Researcher: This site on phosphoglycerate mutase from Gammaproteobacteria poses a mixed chemical problem: a binder has to cover exposed aromatic rings while accommodating the acidic and basic side chains around them.

The target sequence is: MAEFNMPTTQVDILRHAECEGGSIFRGSTDVALSDDGWARLKRVTGALSGWDRIVTSPLTRCRSFADWLGHERDLPVTVDARFREMNFGDWEGRPIQEIWDNHFEAARAWYTDPGNHAPPNAEALTDIRARVGAAWENLVSAYTGQHVLLVCHGGVIRNLISHVLDLPLGATNRFGMPYGCRARIDVTHAPDGPSEHRMARLMGYNLDNAV

The starting minibinder, of 65 residues, is: MINVNEIPDEEIVFLLDKEGEVQAITAKQLKEIVKELGDPEKIEEFFDRYKVYYYKNGKMVRVRA

In silico complex, binder last:
């Protein structure tokens, strides 16, 4: 009986951890990981192995960790700007509690109905979904059969999972994404088929719960 | 600021944690959390960790136990 080869691309998707500057809206605002953030990411990834390569957001809070890990494990690191976080527009750099305290209706609208509401001058959710989805499809095509670590952001992971599951825009904020959490998506490829004949499966999210 | 016991059980409240993550729960769920904590010091720690918001009729109010 002939053995069928159905290669599986395994992707671990890791949210960066705590950053300098406290609890602010940080999309394009490019701040570094804090000491606590470094410690958390080292702890989470220290328990894991088997990656063939790293793909990262260009933002410092992701890229500096990805570069460090790539060096430590002798893994190639690829930067893809399409995995950068949502630009929060006028909310960039502002304390999250300040927005909730002083602009509550806008904050609630963004949280509960992100398809129809965005922070003023922010990136549109449809644009984020499109660029993250395209980056994802290119990643799984380029690294067929490999185990990839993708280092990125809470908003990116939410949109990536929503892309894979074909969820409406309104569902995007329904995922808990604590710092340093990990999602896992496996993609099974048809042996001889084009990319549209592949199957992506969410195997888990929020997988690293060690405090 | 209002006490959570003044809010009808079916109403929604928003919890903002120190990481900036938001979750929406019912006032009933929040009352149950407060009851389970029991100890005034633990209740105060909870509301220091979570800023709680209640919105009705165009008005936002902060919530505590």
């Amino acid at each position: 009986m002939a053995e069928f080869n159905m290669p599986t691309t395994q992707v671990d998707i890791l949210r960066h951890a705590e950053c300098e500057g406290g609890s602010i809206f940080r999309g394009s605002t490019d701040v570094a990981l804090s000491d606590d953030g470094w410690a958390r990411l080292k702890r989470v990834t220290g328990a894991l192995s088997g990656w063939d390569r790293i793909v990262t957001s260009p933002l410092t809070r992701c890229r500096s960790f990805a570069d460090w890990l790539g060096h430590e494990r002798d893994l190639p690191v690829t930067v893809d700007a399409r995995f950068r976080e949502m630009n929060f527009g006028d909310w960039e750099g502002r304390p999250i509690q300040e927005i909730w305290d002083n602009h509550f209706e806008a904050a609630r609208a963004w949280y509960t109905d992100p398809g129809n509401h965005a922070p003023p001058n922010a990136e549109a959710l449809t644009d984020i979904r499109a660029r993250v989805g395209a980056a994802w499809e290119n990643l799984v095509s380029a690294y067929t059969g490999q185990h990839v670590l993708l280092v990125c952001h809470g908003g990116v992971i939410r949109n990536l999972i929503s892309h894979v599951l074909d969820l409406p825009l309104g569902a995007t904020n329904r995922f808990g994404m604590p710092y340093g959490c990990r999602a896992r998506i496996d993609v099974t490829h048809a042996p001889d088929g084009p990319s549209e004949h592949r199957m992506a499966r969410l195997m888990g999210y929020n997988l690293d719960n060690a405090v | 600021m209002i006490n959570v016991n003044e809010i009808p059980d079916e109403e929604i409240v928003f919890l903002l944690d120190k990481e900036g993550e938001v979750q929406a729960i019912t006032a009933k769920q929040l009352k149950e959390i407060v009851k389970e904590l029991g100890d005034p010091e633990k209740i105060e720690e909870f509301f220091d960790r979570y800023k709680v918001y209640y919105y009705k009729n165009g008005k936002m109010v902060r919530v505590r136990a």

How do they meet?

Modeller: Structures and outcomes here are all computed, with each verdict resting on a predicted interface's score rather than an experiment. The binder's strands lie against a helical part of the target. Binder F14, V22 and Y53 cover the target's W100, F104 and Y111 between them, while binder E21 pairs with the target's R15 and R158.

Researcher: The first round is K51->R, on the binder's third strand, where the lysine rests against target Q97. What happens?

Modeller: It scores above the start and becomes the working design. The arginine hydrogen-bonds to Q97 and forms a salt bridge with target D101, which loses its bridge to binder R62. The broad guanidinium group probably helps by engaging two polar partners at once.

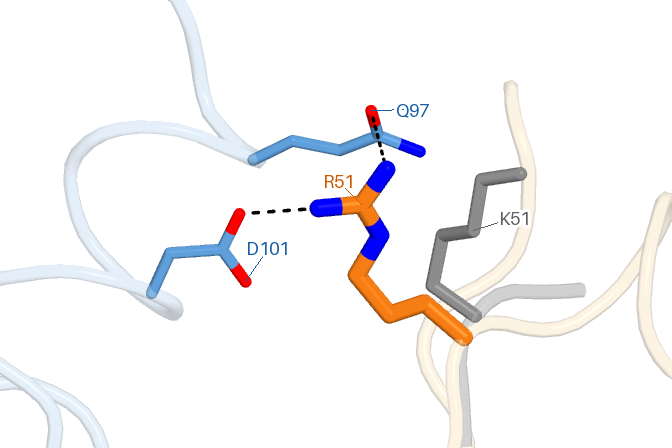
K51->R beside target Q97 and D101, with the old side chain gray, the new one orange and target residues blue. Here and below, any dashes link polar atoms that lie close in one sampled model; a bond that most other predictions lack is treated as absent in the text.

Researcher: Next come E21->L, R51->K and M60->I together. In the working design, E21 pairs with target R158, R51 engages target Q97 and D101, and M60 lies against target D101 and F104.

Modeller: That combination scores far below the working design. No reliable binding pose emerges, so there are no new contacts to interpret. Putting a hydrocarbon in place of an acid beside the target's arginines is a plausible cost, but the three substitutions share the result.

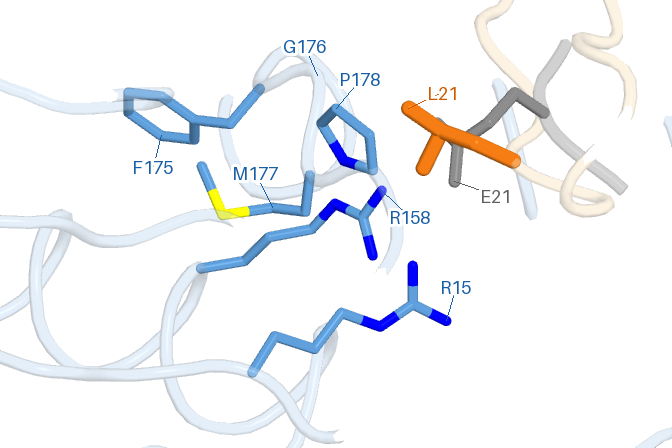
E21->L near target R15, R158 and M177.

Researcher: What about M60->R alone, replacing the fourth-strand methionine that touches target D101 and F104?

Modeller: The score falls below the working design's, and methionine stays. Arginine keeps both contacts and adds a hydrogen bond to the D101 backbone, so the contacts alone don't explain the drop.

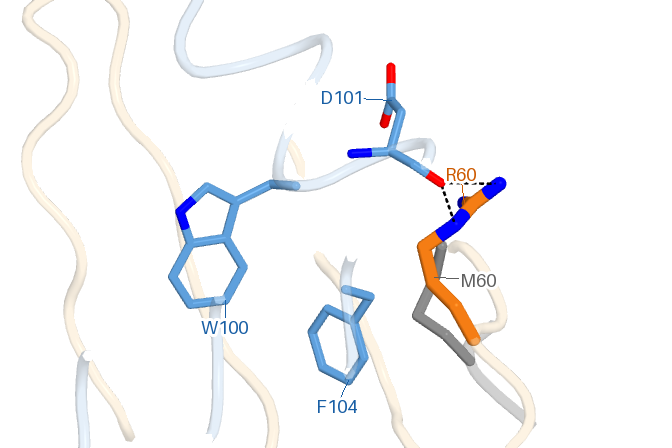
M60->R with target W100, D101 and F104.

Researcher: Now V13->L, Y55->S and M60->R are combined. V13, on the first strand, has no stable target partner. Y55, on the third, touches target F104, E105 and R108 and hydrogen-bonds to E105. M60 still meets target D101 and F104.

Modeller: This round scores above the working design, and all three substitutions carry forward. L13 also lacks a stable partner. S55 retains the E105 hydrogen bond and contact with F104 and R108, while R60 touches D101 and F104 and again bonds to the D101 backbone. Binder R51 loses its hydrogen bond to target Q97. Since M60->R alone was unfavorable, the gain probably involves L13, S55 or their interplay with R60.

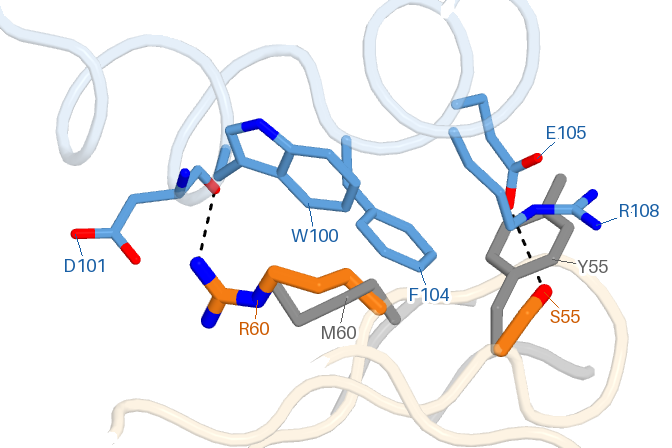
Y55->S and M60->R facing target D101, F104, E105 and R108.

Researcher: How do Q23->I, R51->K and R60->M fare? Q23, on the second strand, only grazes target Y111. R51 touches target Q97 and pairs with target D101, and R60 has its D101 backbone bond and F104 contact.

Modeller: Together they score below the working design and are dropped. I23 remains marginal, K51 reaches only Q97, and M60 touches D101 and F104 without the hydrogen bond. Binder R62 regains its bridge to D101, while binder S55 loses target R108. Giving up R51 may be part of the cost, in line with the first round, though it isn't isolated here.

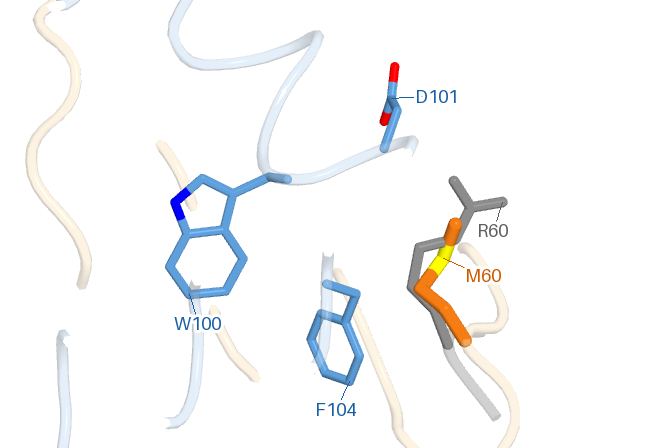
R60->M next to target W100, D101 and F104.

Researcher: Y53->R changes a third-strand tyrosine that sits against target W100 and F104 and hydrogen-bonds to target D101. What is predicted?

Modeller: A score far below the working design's. Arginine forms a salt bridge with D101 and still touches F104, but loses W100, and binder L16 comes away from target I96 and Q97. An ion pair apparently cannot replace a ring that both covers aromatic surface and offers a hydroxyl to the acid.

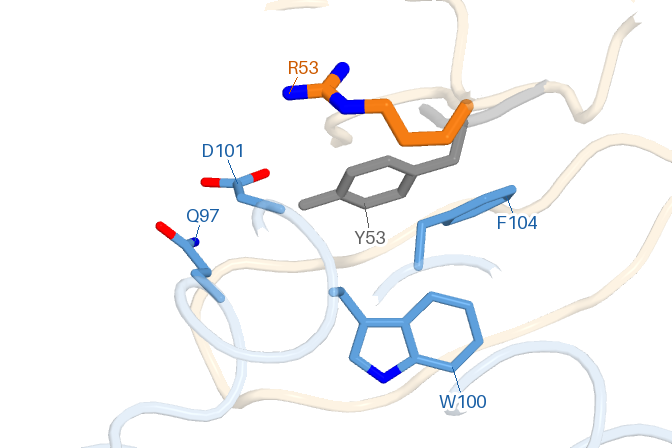
Y53->R among target Q97, W100, D101 and F104.

Researcher: And its neighbor, Y54->V? That tyrosine makes only glancing contact with target F104.

Modeller: It too scores far below the working design. Valine is just as peripheral, yet binder L16 loses target I96 and Q97, and binder K18 loses its backbone hydrogen bond to target S23. Those distant changes suggest that Y54 supports the binder's own structure, holding other residues in place.

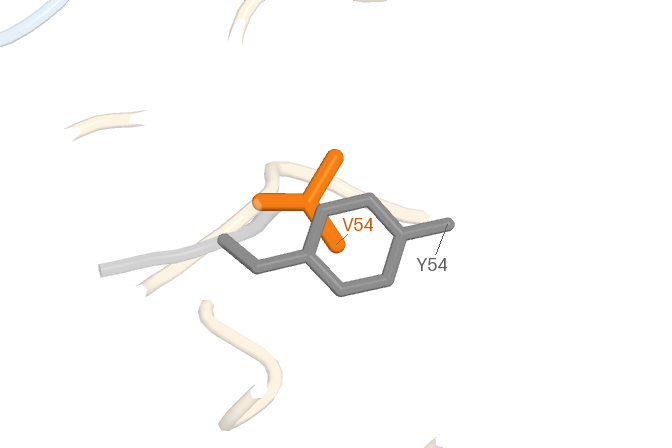
Y54->V, with no target residue close enough to be drawn.

Researcher: E19->D shortens an acid in a binder loop. The glutamate touches target Y179 and lies near another negative charge, target E18.

Modeller: The variant scores about level with the working design, which keeps E19. Aspartate holds the Y179 contact and no longer sits close to E18. That repulsion may have cost little to begin with.

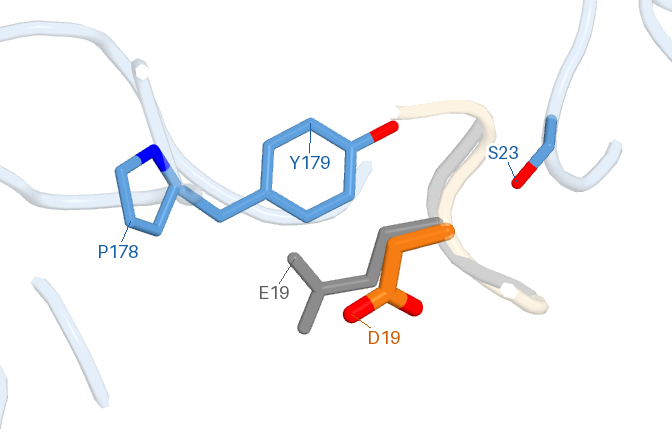
E19->D near target S23, P178 and Y179.

Researcher: What does G20->Y do? This second-strand glycine just brushes target S23 and I96.

Modeller: It sends the score far below the working design's, and the binder can no longer be placed with confidence. There may be no room for a ring, or the chain may need backbone angles that glycine adopts more easily than other residues.

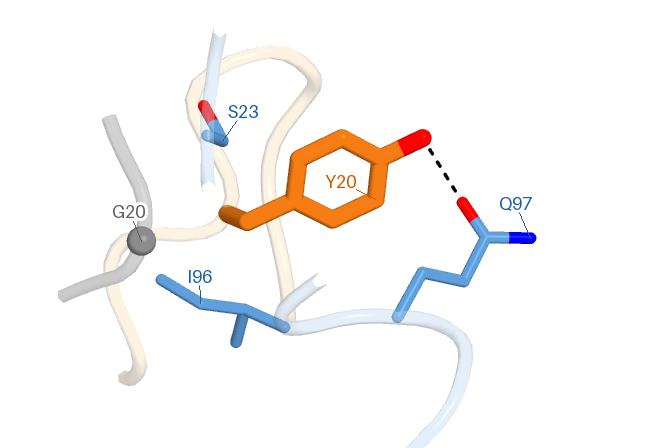
G20->Y beside target S23, I96 and Q97.

Researcher: On the same strand, V22->L adds a carbon where valine nestles against target W100 and Y111.

Modeller: Leucine scores below valine and is not kept. It touches the same two rings, so the contacts give no clear reason. Valine's compact, beta-branched shape may fit the space better, and it generally favors strands.

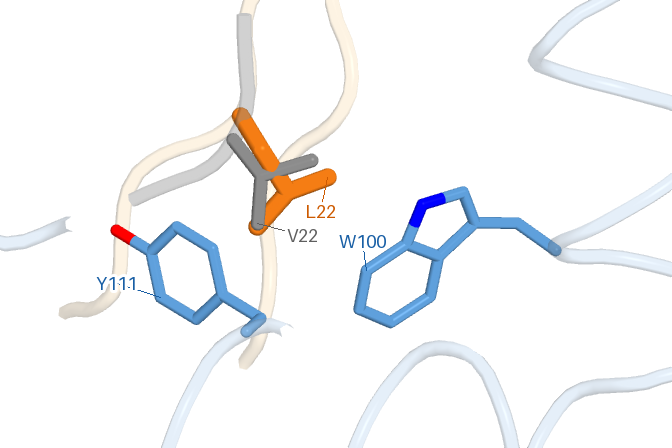
V22->L against target W100 and Y111.

Researcher: The next round combines K18->N, E21->I and R51->E. Loop residue K18 has a backbone hydrogen bond to target S23. E21 bridges target R15 and R158 and touches target M177, and R51 meets target Q97 and D101.

Modeller: These score far below the working design, with no dependable pose. Isoleucine cannot pair with the arginines, and glutamate at binder position 51 would face the like charge of D101. Either could matter, as could N18. Both rounds that remove E21 leave the pose uncertain, but both also replace R51.

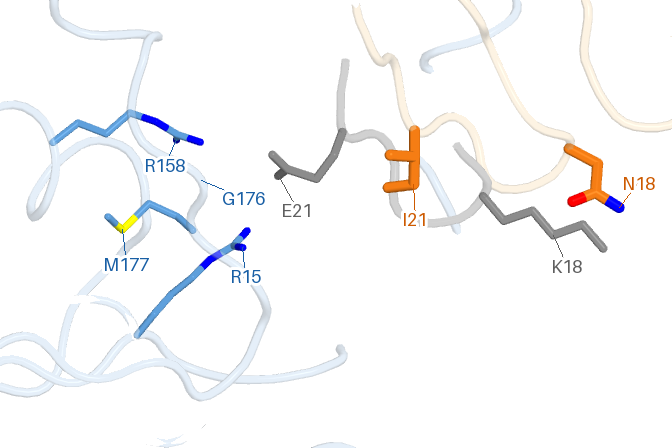
E21->I and K18->N with target R15, R158, G176 and M177.

Researcher: What about G58->Y, at a loop glycine on the fringe of target E105?

Modeller: That scores below the working design. Tyrosine makes no more of E105 than glycine does, and binder S55 loses contact with target R108. The ring may disturb the loop while gaining nothing in return.

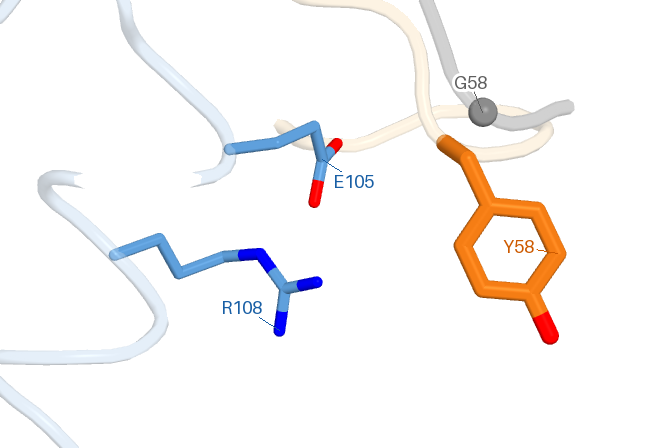
G58->Y near target E105 and R108.

Researcher: F14->K is on the first strand, where phenylalanine is surrounded by target W100, F104, R108, Y111 and T112.

Modeller: With lysine there, the design scores far below the working one, and its placement on the target is uncertain. The likely reason is that a charge is costly to bury among aromatic rings, especially near positive R108, and a thin chain cannot fill the space of a phenyl ring.

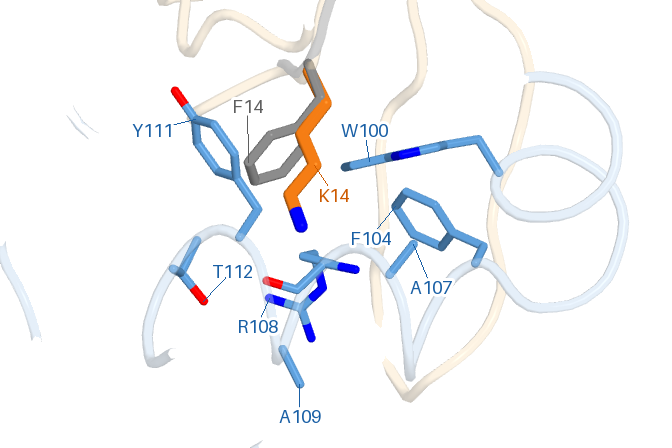
F14->K laid onto the earlier design's pose, among target W100, F104, R108, Y111 and T112.

Researcher: S55->K returns to the third strand. The serine touches target F104 and R108 and hydrogen-bonds to target E105.

Modeller: The result scores below the working design, so serine stays. Lysine touches F104 and forms a salt bridge with E105, but it also brings its charge close to R108. That repulsion may outweigh the new pair. Tyrosine and serine both bond to E105 while remaining neutral.

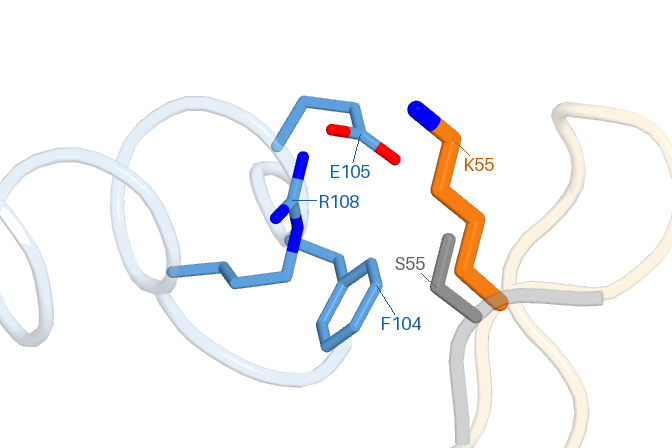
S55->K with target F104, E105 and R108.

Researcher: And R62->Y, on the fourth strand? In the working design this arginine has no persistent contact with the target.

Modeller: Tyrosine scores above arginine and joins the working design. It lies against target D101 and hydrogen-bonds to it, although binder L16 loses target W100. With binder R51 already supplying the countercharge, a neutral donor may suit D101 better than another cation.

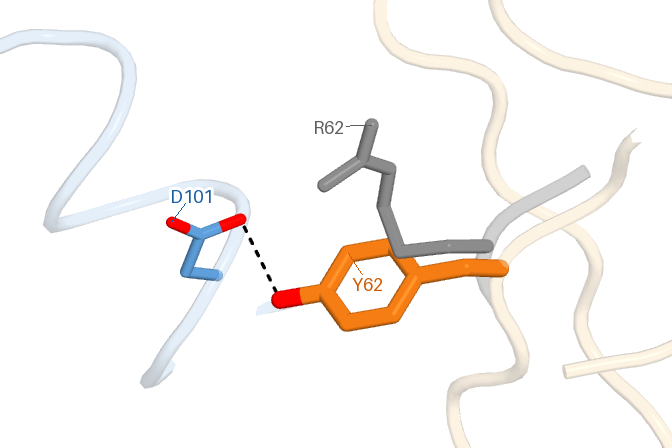
R62->Y beside target D101.

Researcher: Then there are Q23->E, R51->K and Y54->H. Q23 skims target Y111, R51 touches target Q97 and pairs with target D101, and Y54 is at the edge of target F104.

Modeller: This set scores below the working design and is discarded. E23 and H54 stay peripheral, and K51 keeps Q97 but loses the salt bridge. Binder L16 regains target W100, binder E19 bonds to the backbone of target Y179, and binder E21 touches target M177. Against that, binder F14 loses target T112, and binder S55 loses target F104 and its bond to target E105. Earlier single substitutions make positions 51 and 54 suspects, but their effects can't be separated here.

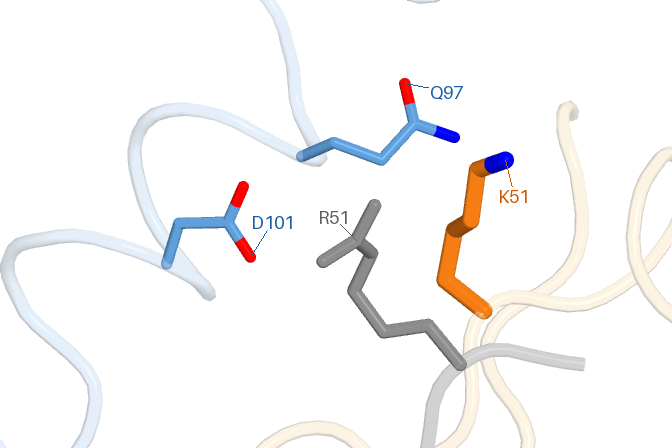
R51->K next to target Q97 and D101.

Researcher: Which design comes out best overall?

Modeller: The one carrying V13->L, K51->R, Y55->S, M60->R and R62->Y. It scores far above the start, and its interface is predicted with confidence.

Its sequence is: MINVNEIPDEEILFLLDKEGEVQAITAKQLKEIVKELGDPEKIEEFFDRYRVYYSKNGKRVYVRA

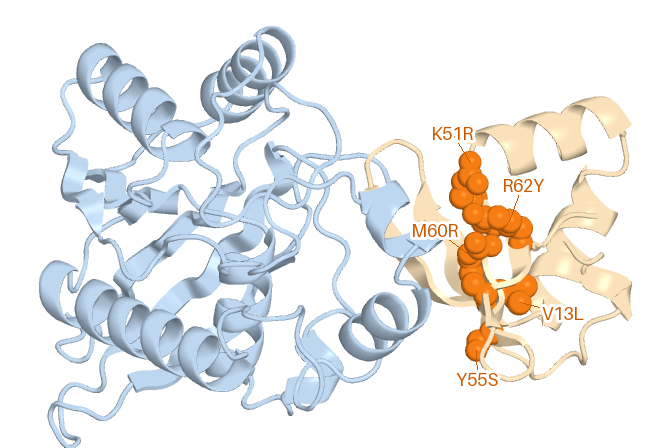
The whole final complex, with the target pale blue, the binder pale orange and side chains that differ from the start as orange spheres.

Researcher: So what does this target want from a binder?

Modeller: The predictions favor a nonpolar center over the target's W100, F104 and Y111: phenylalanine at binder position 14, compact valine at 22, and tyrosine at 53, whose hydroxyl also reaches target D101.

Around that center, they favor matched polar groups. Arginine at binder position 51 and tyrosine at 62 both engage D101, and each scores above its predecessor as a single substitution. An acid at 21 complements target R15 and R158, though its removal is seen only in combinations. A neutral hydroxyl at 55 suits the space between target E105 and R108. Binder L13, S55 and R60 are supported only as a group.

The predictions disfavor positive charges in place of the rings at binder positions 14 and 53, lysine at 55, and tyrosine in place of the glycines at 20 and 58. They also favor keeping binder Y54, which appears to matter even though it scarcely meets the target.